Mutating a nanobody against a dinitrogenase iron-molybdenum cofactor protein

The starting design is a 123-residue nanobody: QVQLVESGGGLVQAGGSLRLSCAASGSIIRLYGVGWYRQAPGKERELVAAITKKGRTPYADSVKGRFTISRDNAKNTVYLQMNSLKPEDTAVYYCNFFLQSPLPRPPPTLVYWGKGTPVTVSS

Its target is a dinitrogenase iron-molybdenum cofactor protein: MVRIAFASEESRGLDSRVSSHFGRCRYYIFVDVEDGEVKKVEVKENPYFDSHIPGAVPQFIAGEGADVIIAGSMGPRAVDWFMRLGVKPVVGVTGRIRDILNDYLSGRLEVTEPRGYRRRPEGFWY

Co-folded model of the target and the binder:
Amino acid sequence: MVRIAFASEESRGLDSRVSSHFGRCRYYIFVDVEDGEVKKVEVKENPYFDSHIPGAVPQFIAGEGADVIIAGSMGPRAVDWFMRLGVKPVVGVTGRIRDILNDYLSGRLEVTEPRGYRRRPEGFWY
Amino acid sequence: QVQLVESGGGLVQAGGSLRLSCAASGSIIRLYGVGWYRQAPGKERELVAAITKKGRTPYADSVKGRFTISRDNAKNTVYLQMNSLKPEDTAVYYCNFFLQSPLPRPPPTLVYWGKGTPVTVSS
């Protein structure tokens, strides 16, 4: 079973579009996939929609048990926290969640990991 | 319905240790996600340590190797063991939990924060 979190401005389940902003979106759509089939779709509000607390959205997404977070973009500090929390960040994704899932299930989804940031022993640069 | 109480803060010299506690009261059956945050004067609150649903315990780079987060489910309590404290660790420390709602539609996501426990590390 894989649990995929999608950042979204909409609460329409699989008919929702992916948000360009991983952490400033109104909703997260959680999709459980097993054996190539969607088993569950949950919509949850972003508890930090109006908040700027480093690490809070990543903690929330990991707390929901997500294995993957999909959004249009995210900053290097968020990427670092997702990776430390065991959530794979996937960026540069646009479109309707249903279409993205169909590509994922058919093996056509090109996974784009965030790149081009620098690391220091104490943390990321912003 | 659920209350969080942090304790264990105080004044300590650099190099010293403190153990923070975060006790949850009330019904905790639906609590999940655990994090310790800190907020230094004039700075934004930031995540310091967490316990994930899968049992990982990630830390901020600034505290890795010095701080340890742990959980005692029998006591509904989360701890932050802070060793080798530095003046830079001076902050108010907050714990949080999330409430897992059983509702079938998009429910309000509830985040429970404690009131904070101040930690001062003198040189």

Numbering runs sequentially along each chain, not by an antibody scheme. The nanobody's framework lies against target I53 to A56, Q59 and W81. CDR1 meets target G63 and E64, CDR2 reaches target R84 to G86, and CDR3 covers target P47, Y48 and F60. All structures and outcomes here are computed predictions, with no measured affinities behind them. Mutations are always in the binder, and each design is compared with the incumbent, the best so far.

R56 in CDR2 rests against target G86. What does R56->N do?

Prediction: The effect is neutral, and the incumbent stays. N56 only grazes target L85. Binder Q100 gains a hydrogen bond to target K44 while binder T109 loses its contacts with target E45 and P47, so the changes may offset each other.

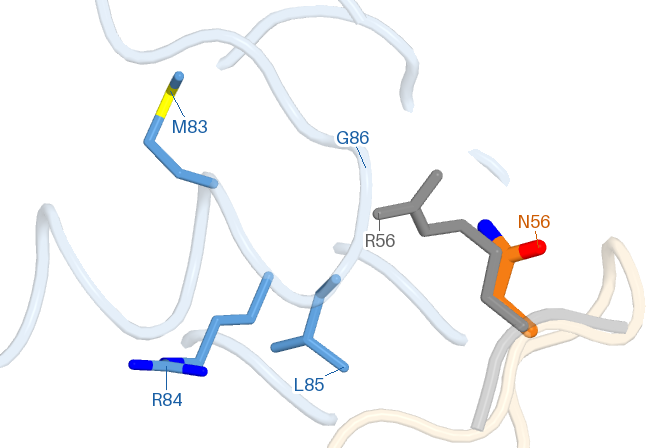
R56->N beside target M83 to G86, with the old side chain gray, the new one orange and target residues blue. These views use one predicted model apiece and draw its polar contacts as dashes; only those that persist from model to model count as bonds in the text.

In CDR3, F98 lies against target Y48, Q59 and F60, while T109 touches target P47 and F60 and hydrogen-bonds to the target's E45 backbone. How does F98->D with T109->M fare?

Prediction: The effect is strongly negative, and the binder cannot be placed reliably. Burying a carboxylate among aromatic rings is a plausible cause, although neither mutation is tested alone.

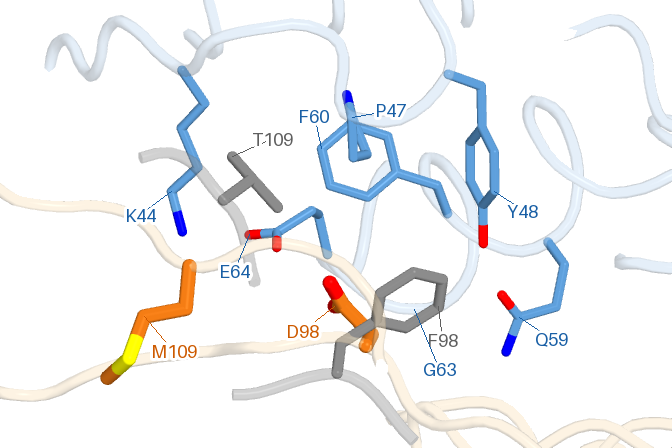
F98->D and T109->M near target P47, Y48, Q59 and F60.

Y32 in CDR1 leans on target G63 and E64, hydrogen-bonding to the latter, and P107 in CDR3 skims target V43 and E45. What follows from Y32->N with P107->S?

Prediction: A positive effect makes this the incumbent. N32 keeps only faint contact with target G63 and E64, S107 has no steady partner, and binder R56 now rests on target L85. These contacts do not clearly explain the gain or assign it to either mutation.

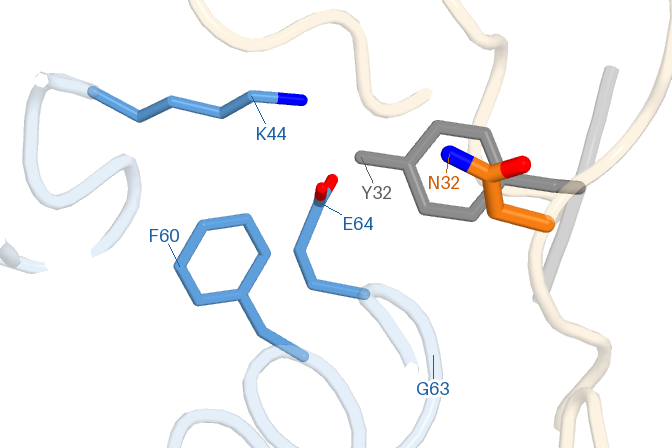
Y32->N near target F60, G63 and E64.

K53 in CDR2 brushes target A62 to G65, and V111 in CDR3 sits on target P47 and Y48. What about K53->Y with V111->L?

Prediction: The pair has a strongly negative effect and yields no dependable binding pose. With no new contacts to inspect, the cause is unclear.

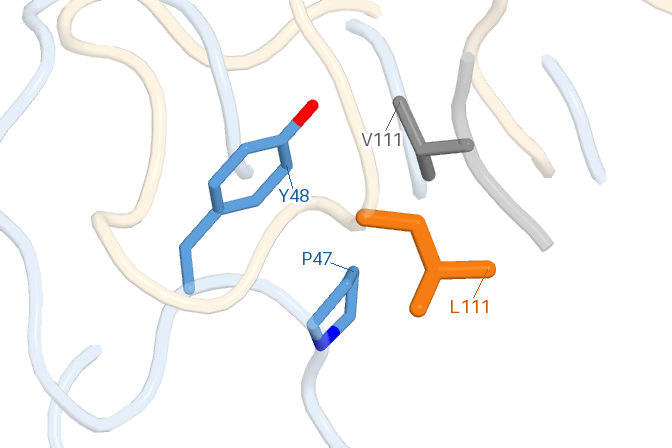
V111->L, overlaid on the earlier design's pose, beside target P47 and Y48.

G33 in CDR1 grazes target Q59 and G63, Y59 in CDR2 makes a backbone hydrogen bond to target R84, and F98 contacts target Q59 and F60. What do G33->R, Y59->F and F98->L do together?

Prediction: Their effect is negative. R33 meets target G63 and bonds to its backbone, F59 keeps the existing bond, and L98 retains only target F60. Binder V34 loses its backbone bond to target Q59, and binder R56 leaves target L85. Reduced contact with target Q59 may be the cost.

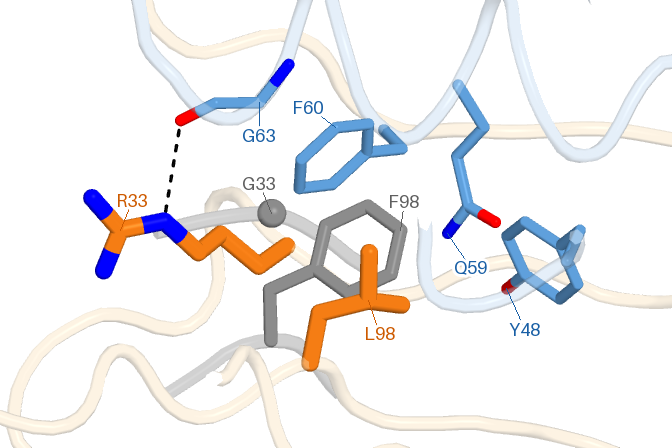
F98->L and G33->R with target Y48, Q59, F60 and G63.

T52 in CDR2 lies against target L85. How does T52->N compare?

Prediction: This mutation has a negative effect. N52 hydrogen-bonds to the backbone of target L85, but neither it nor binder R56 packs against that leucine. The new bond probably fails to repay the lost packing.

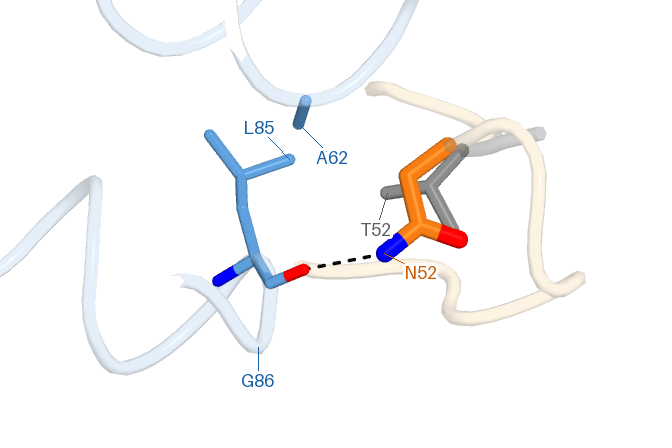
T52->N near target A62, L85 and G86.

In CDR1, N32 lightly touches target G63 and E64, and G35 skims target Q59, while V111 in CDR3 covers target P47 and Y48. What comes of N32->T, G35->R and V111->A?

Prediction: The effect is strongly negative, with no trustworthy pose. Arginine may not fit where glycine sat, and alanine may cover less of the target's two rings, but these contributions cannot be separated.

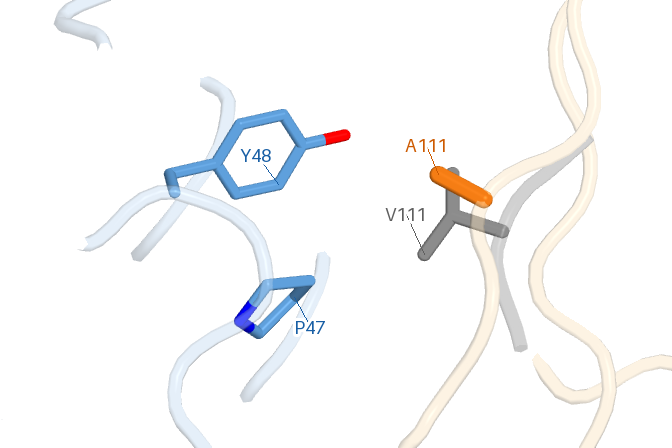
V111->A beside target P47 and Y48.

G35 grazes target Q59, K53 brushes target A62 to G65, and K54 in CDR2 forms a salt bridge with target D67. What happens with G35->Y, K53->Q and K54->F?

Prediction: A large negative effect results, and the binder's placement is uncertain. Phenylalanine cannot keep the salt bridge, and a bulky residue again replaces G35. Either could contribute.

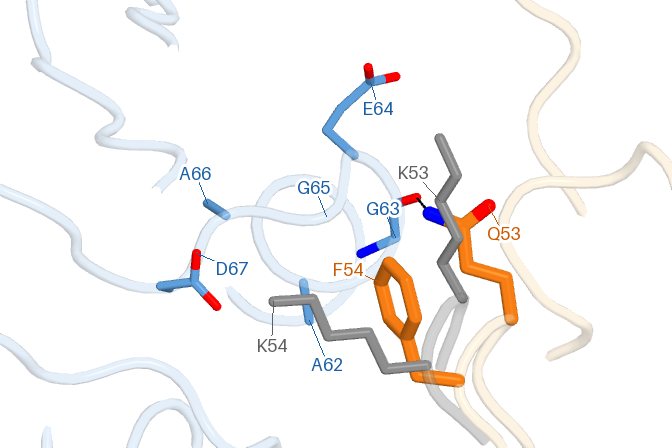
K53->Q and K54->F along target A62 to D67.

G33 has only glancing contact with target Q59 and G63. What does G33->E do alone?

Prediction: Its effect is negative. E33 presses against both target residues and bonds to the G63 backbone, but binder V34 loses its backbone bond to target Q59. Oppositely charged arginine accompanied the same loss, which suggests a problem of size or backbone shape.

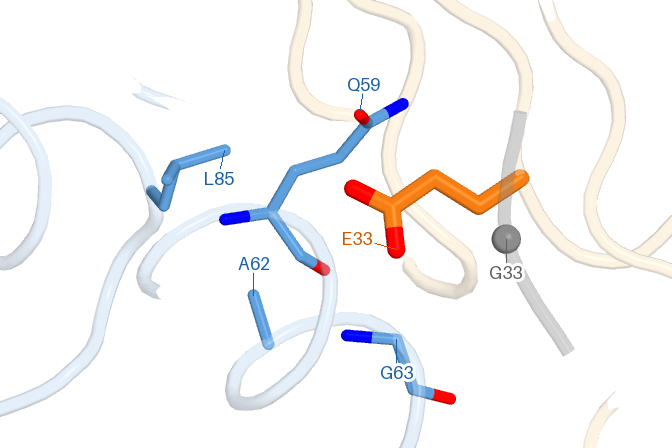
G33->E near target Q59, A62 and G63.

P106 in CDR3 has no stable target contact in the incumbent. What is the effect of P106->S?

Prediction: It is neutral, so proline stays. Serine finds no partner either, which probably explains the indifference.

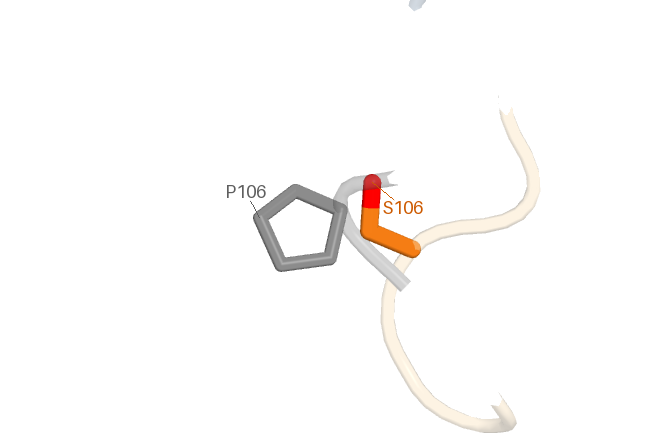
P106->S, with the old binder overlaid on the new pose and no target residue close enough to draw.

V34 in CDR1 bonds through its backbone to target Q59, P58 in CDR2 lies on target W81, R84 and L85, and V111 meets target P47 and Y48. How do V34->M, P58->G and V111->L fare?

Prediction: The combined effect is positive, and all three enter the incumbent. M34 and G58 only graze the old partners, L111 rests on target Y48, and binder A50 replaces T52 against target L85. Glycine may let CDR2 resettle, though no mutation is isolated. The backbone bond at position 34 appears dispensable here.

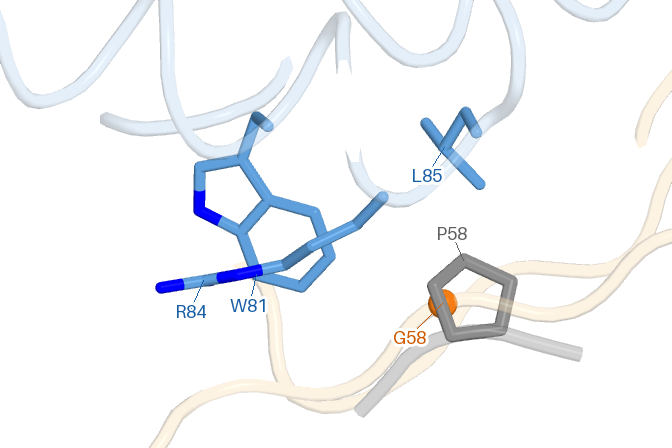
P58->G beside target W81, R84 and L85.

K53 now makes no lasting contact with the target. What does K53->Y do here?

Prediction: The effect is neutral, and lysine stays. Y53 also lacks a partner, and binder A50 loses target L85. Y53 and L111 together were strongly negative earlier, so their effect seems to depend on the surrounding sequence.

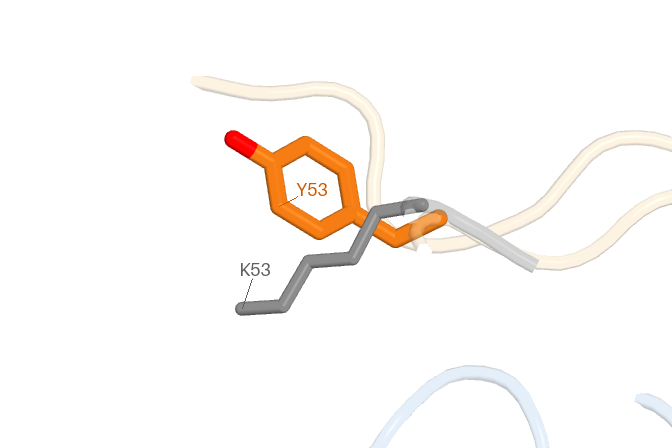
K53->Y, with no target residue near enough to show.

R56 now lies against target L85 and G86. How does R56->N fare on this incumbent?

Prediction: A neutral effect leaves arginine in place. N56 touches target L85 and bonds to its backbone, while binder R45 loses target I53. This position seems to accept either polar side chain.

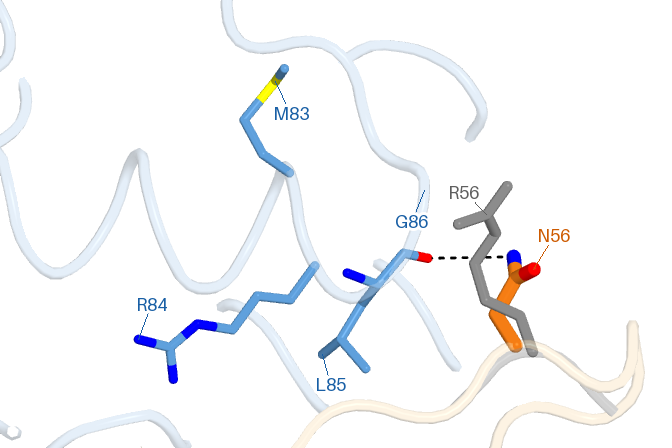
R56->N near target M83, R84, L85 and G86.

F98 sits among target Y48, Q59 and F60. What does F98->H bring?

Prediction: The effect is positive, and this design becomes the incumbent. H98 keeps all three contacts and adds a hydrogen bond to target Y48. Binder N32 settles on target G63 and binder Q100 bonds to target K44, while binder A50 leaves target L85. Histidine probably suits this site because it combines a flat ring with polar nitrogens.

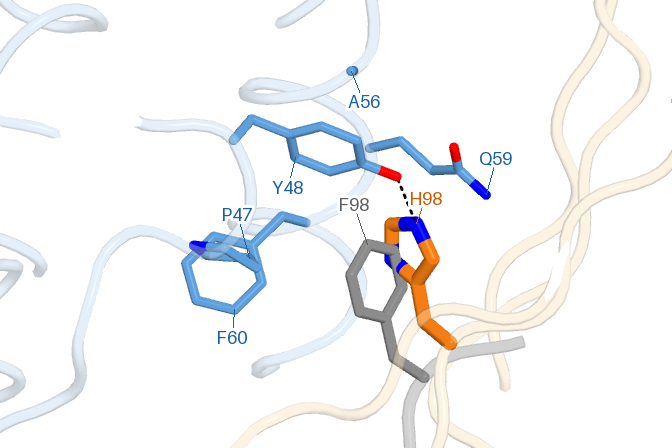
F98->H among target Y48, Q59 and F60.

T52 now rests on target A62. What follows from T52->R?

Prediction: The incumbent stays, as the effect is neutral. R52 keeps that contact and bonds to the backbones of target A62 and L85. Binder A50 meets target Q59, and binder R56 bonds to the target's M83 backbone. The cost of immobilizing and desolvating arginine may cancel these gains.

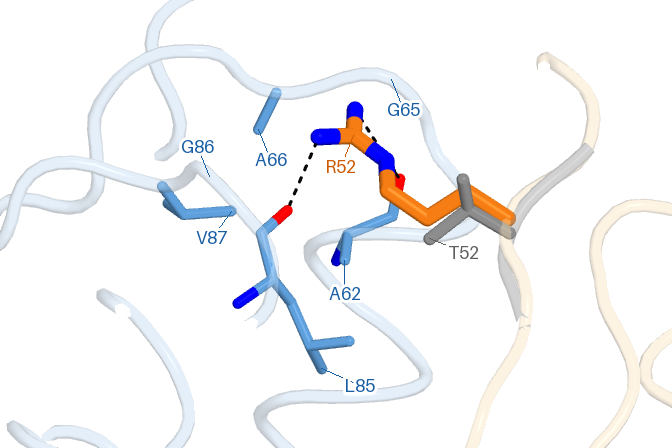
T52->R near target A62, G65, L85 and G86.

The best design carries Y32->N, V34->M, P58->G, F98->H, P107->S and V111->L, and the predicted effect relative to the start is strongly positive. Its sequence is: QVQLVESGGGLVQAGGSLRLSCAASGSIIRLNGMGWYRQAPGKERELVAAITKKGRTGYADSVKGRFTISRDNAKNTVYLQMNSLKPEDTAVYYCNFHLQSPLPRPSPTLLYWGKGTPVTVSS

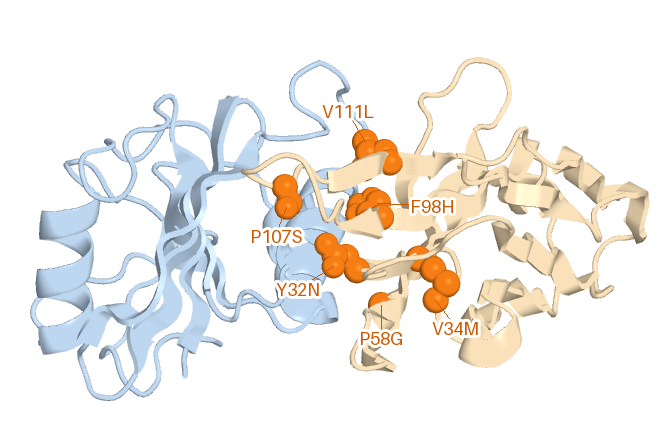
The final complex, with the target pale blue, the binder pale orange and the mutated side chains as orange spheres.

The predictions favor a binder that uses its framework as well as its loops. In the confidently modelled final interface, binder Y37, R45, L47, A60 and W113 cover target I53 to A56 and W81, and binder D61 forms a salt bridge with target R84. Binder Y37 and N96 hydrogen-bond to target Q59. None of these positions is varied, so their importance is inferred from contacts.

Against target P47, Y48 and F60, the favored arrangement is a ring that can hydrogen-bond at binder position 98, supported by T109 and a branched hydrophobic side chain at 111. In CDR2, keeping packing against the target appears more useful than adding bonds to its backbone. The predictions disfavor long side chains at binder position 33 and asparagine at 52. Less certainly, because they appear only in combinations, bulk at 35, loss of lysine at 54, alanine at 111 and loss of the ring at 98 are also disfavored.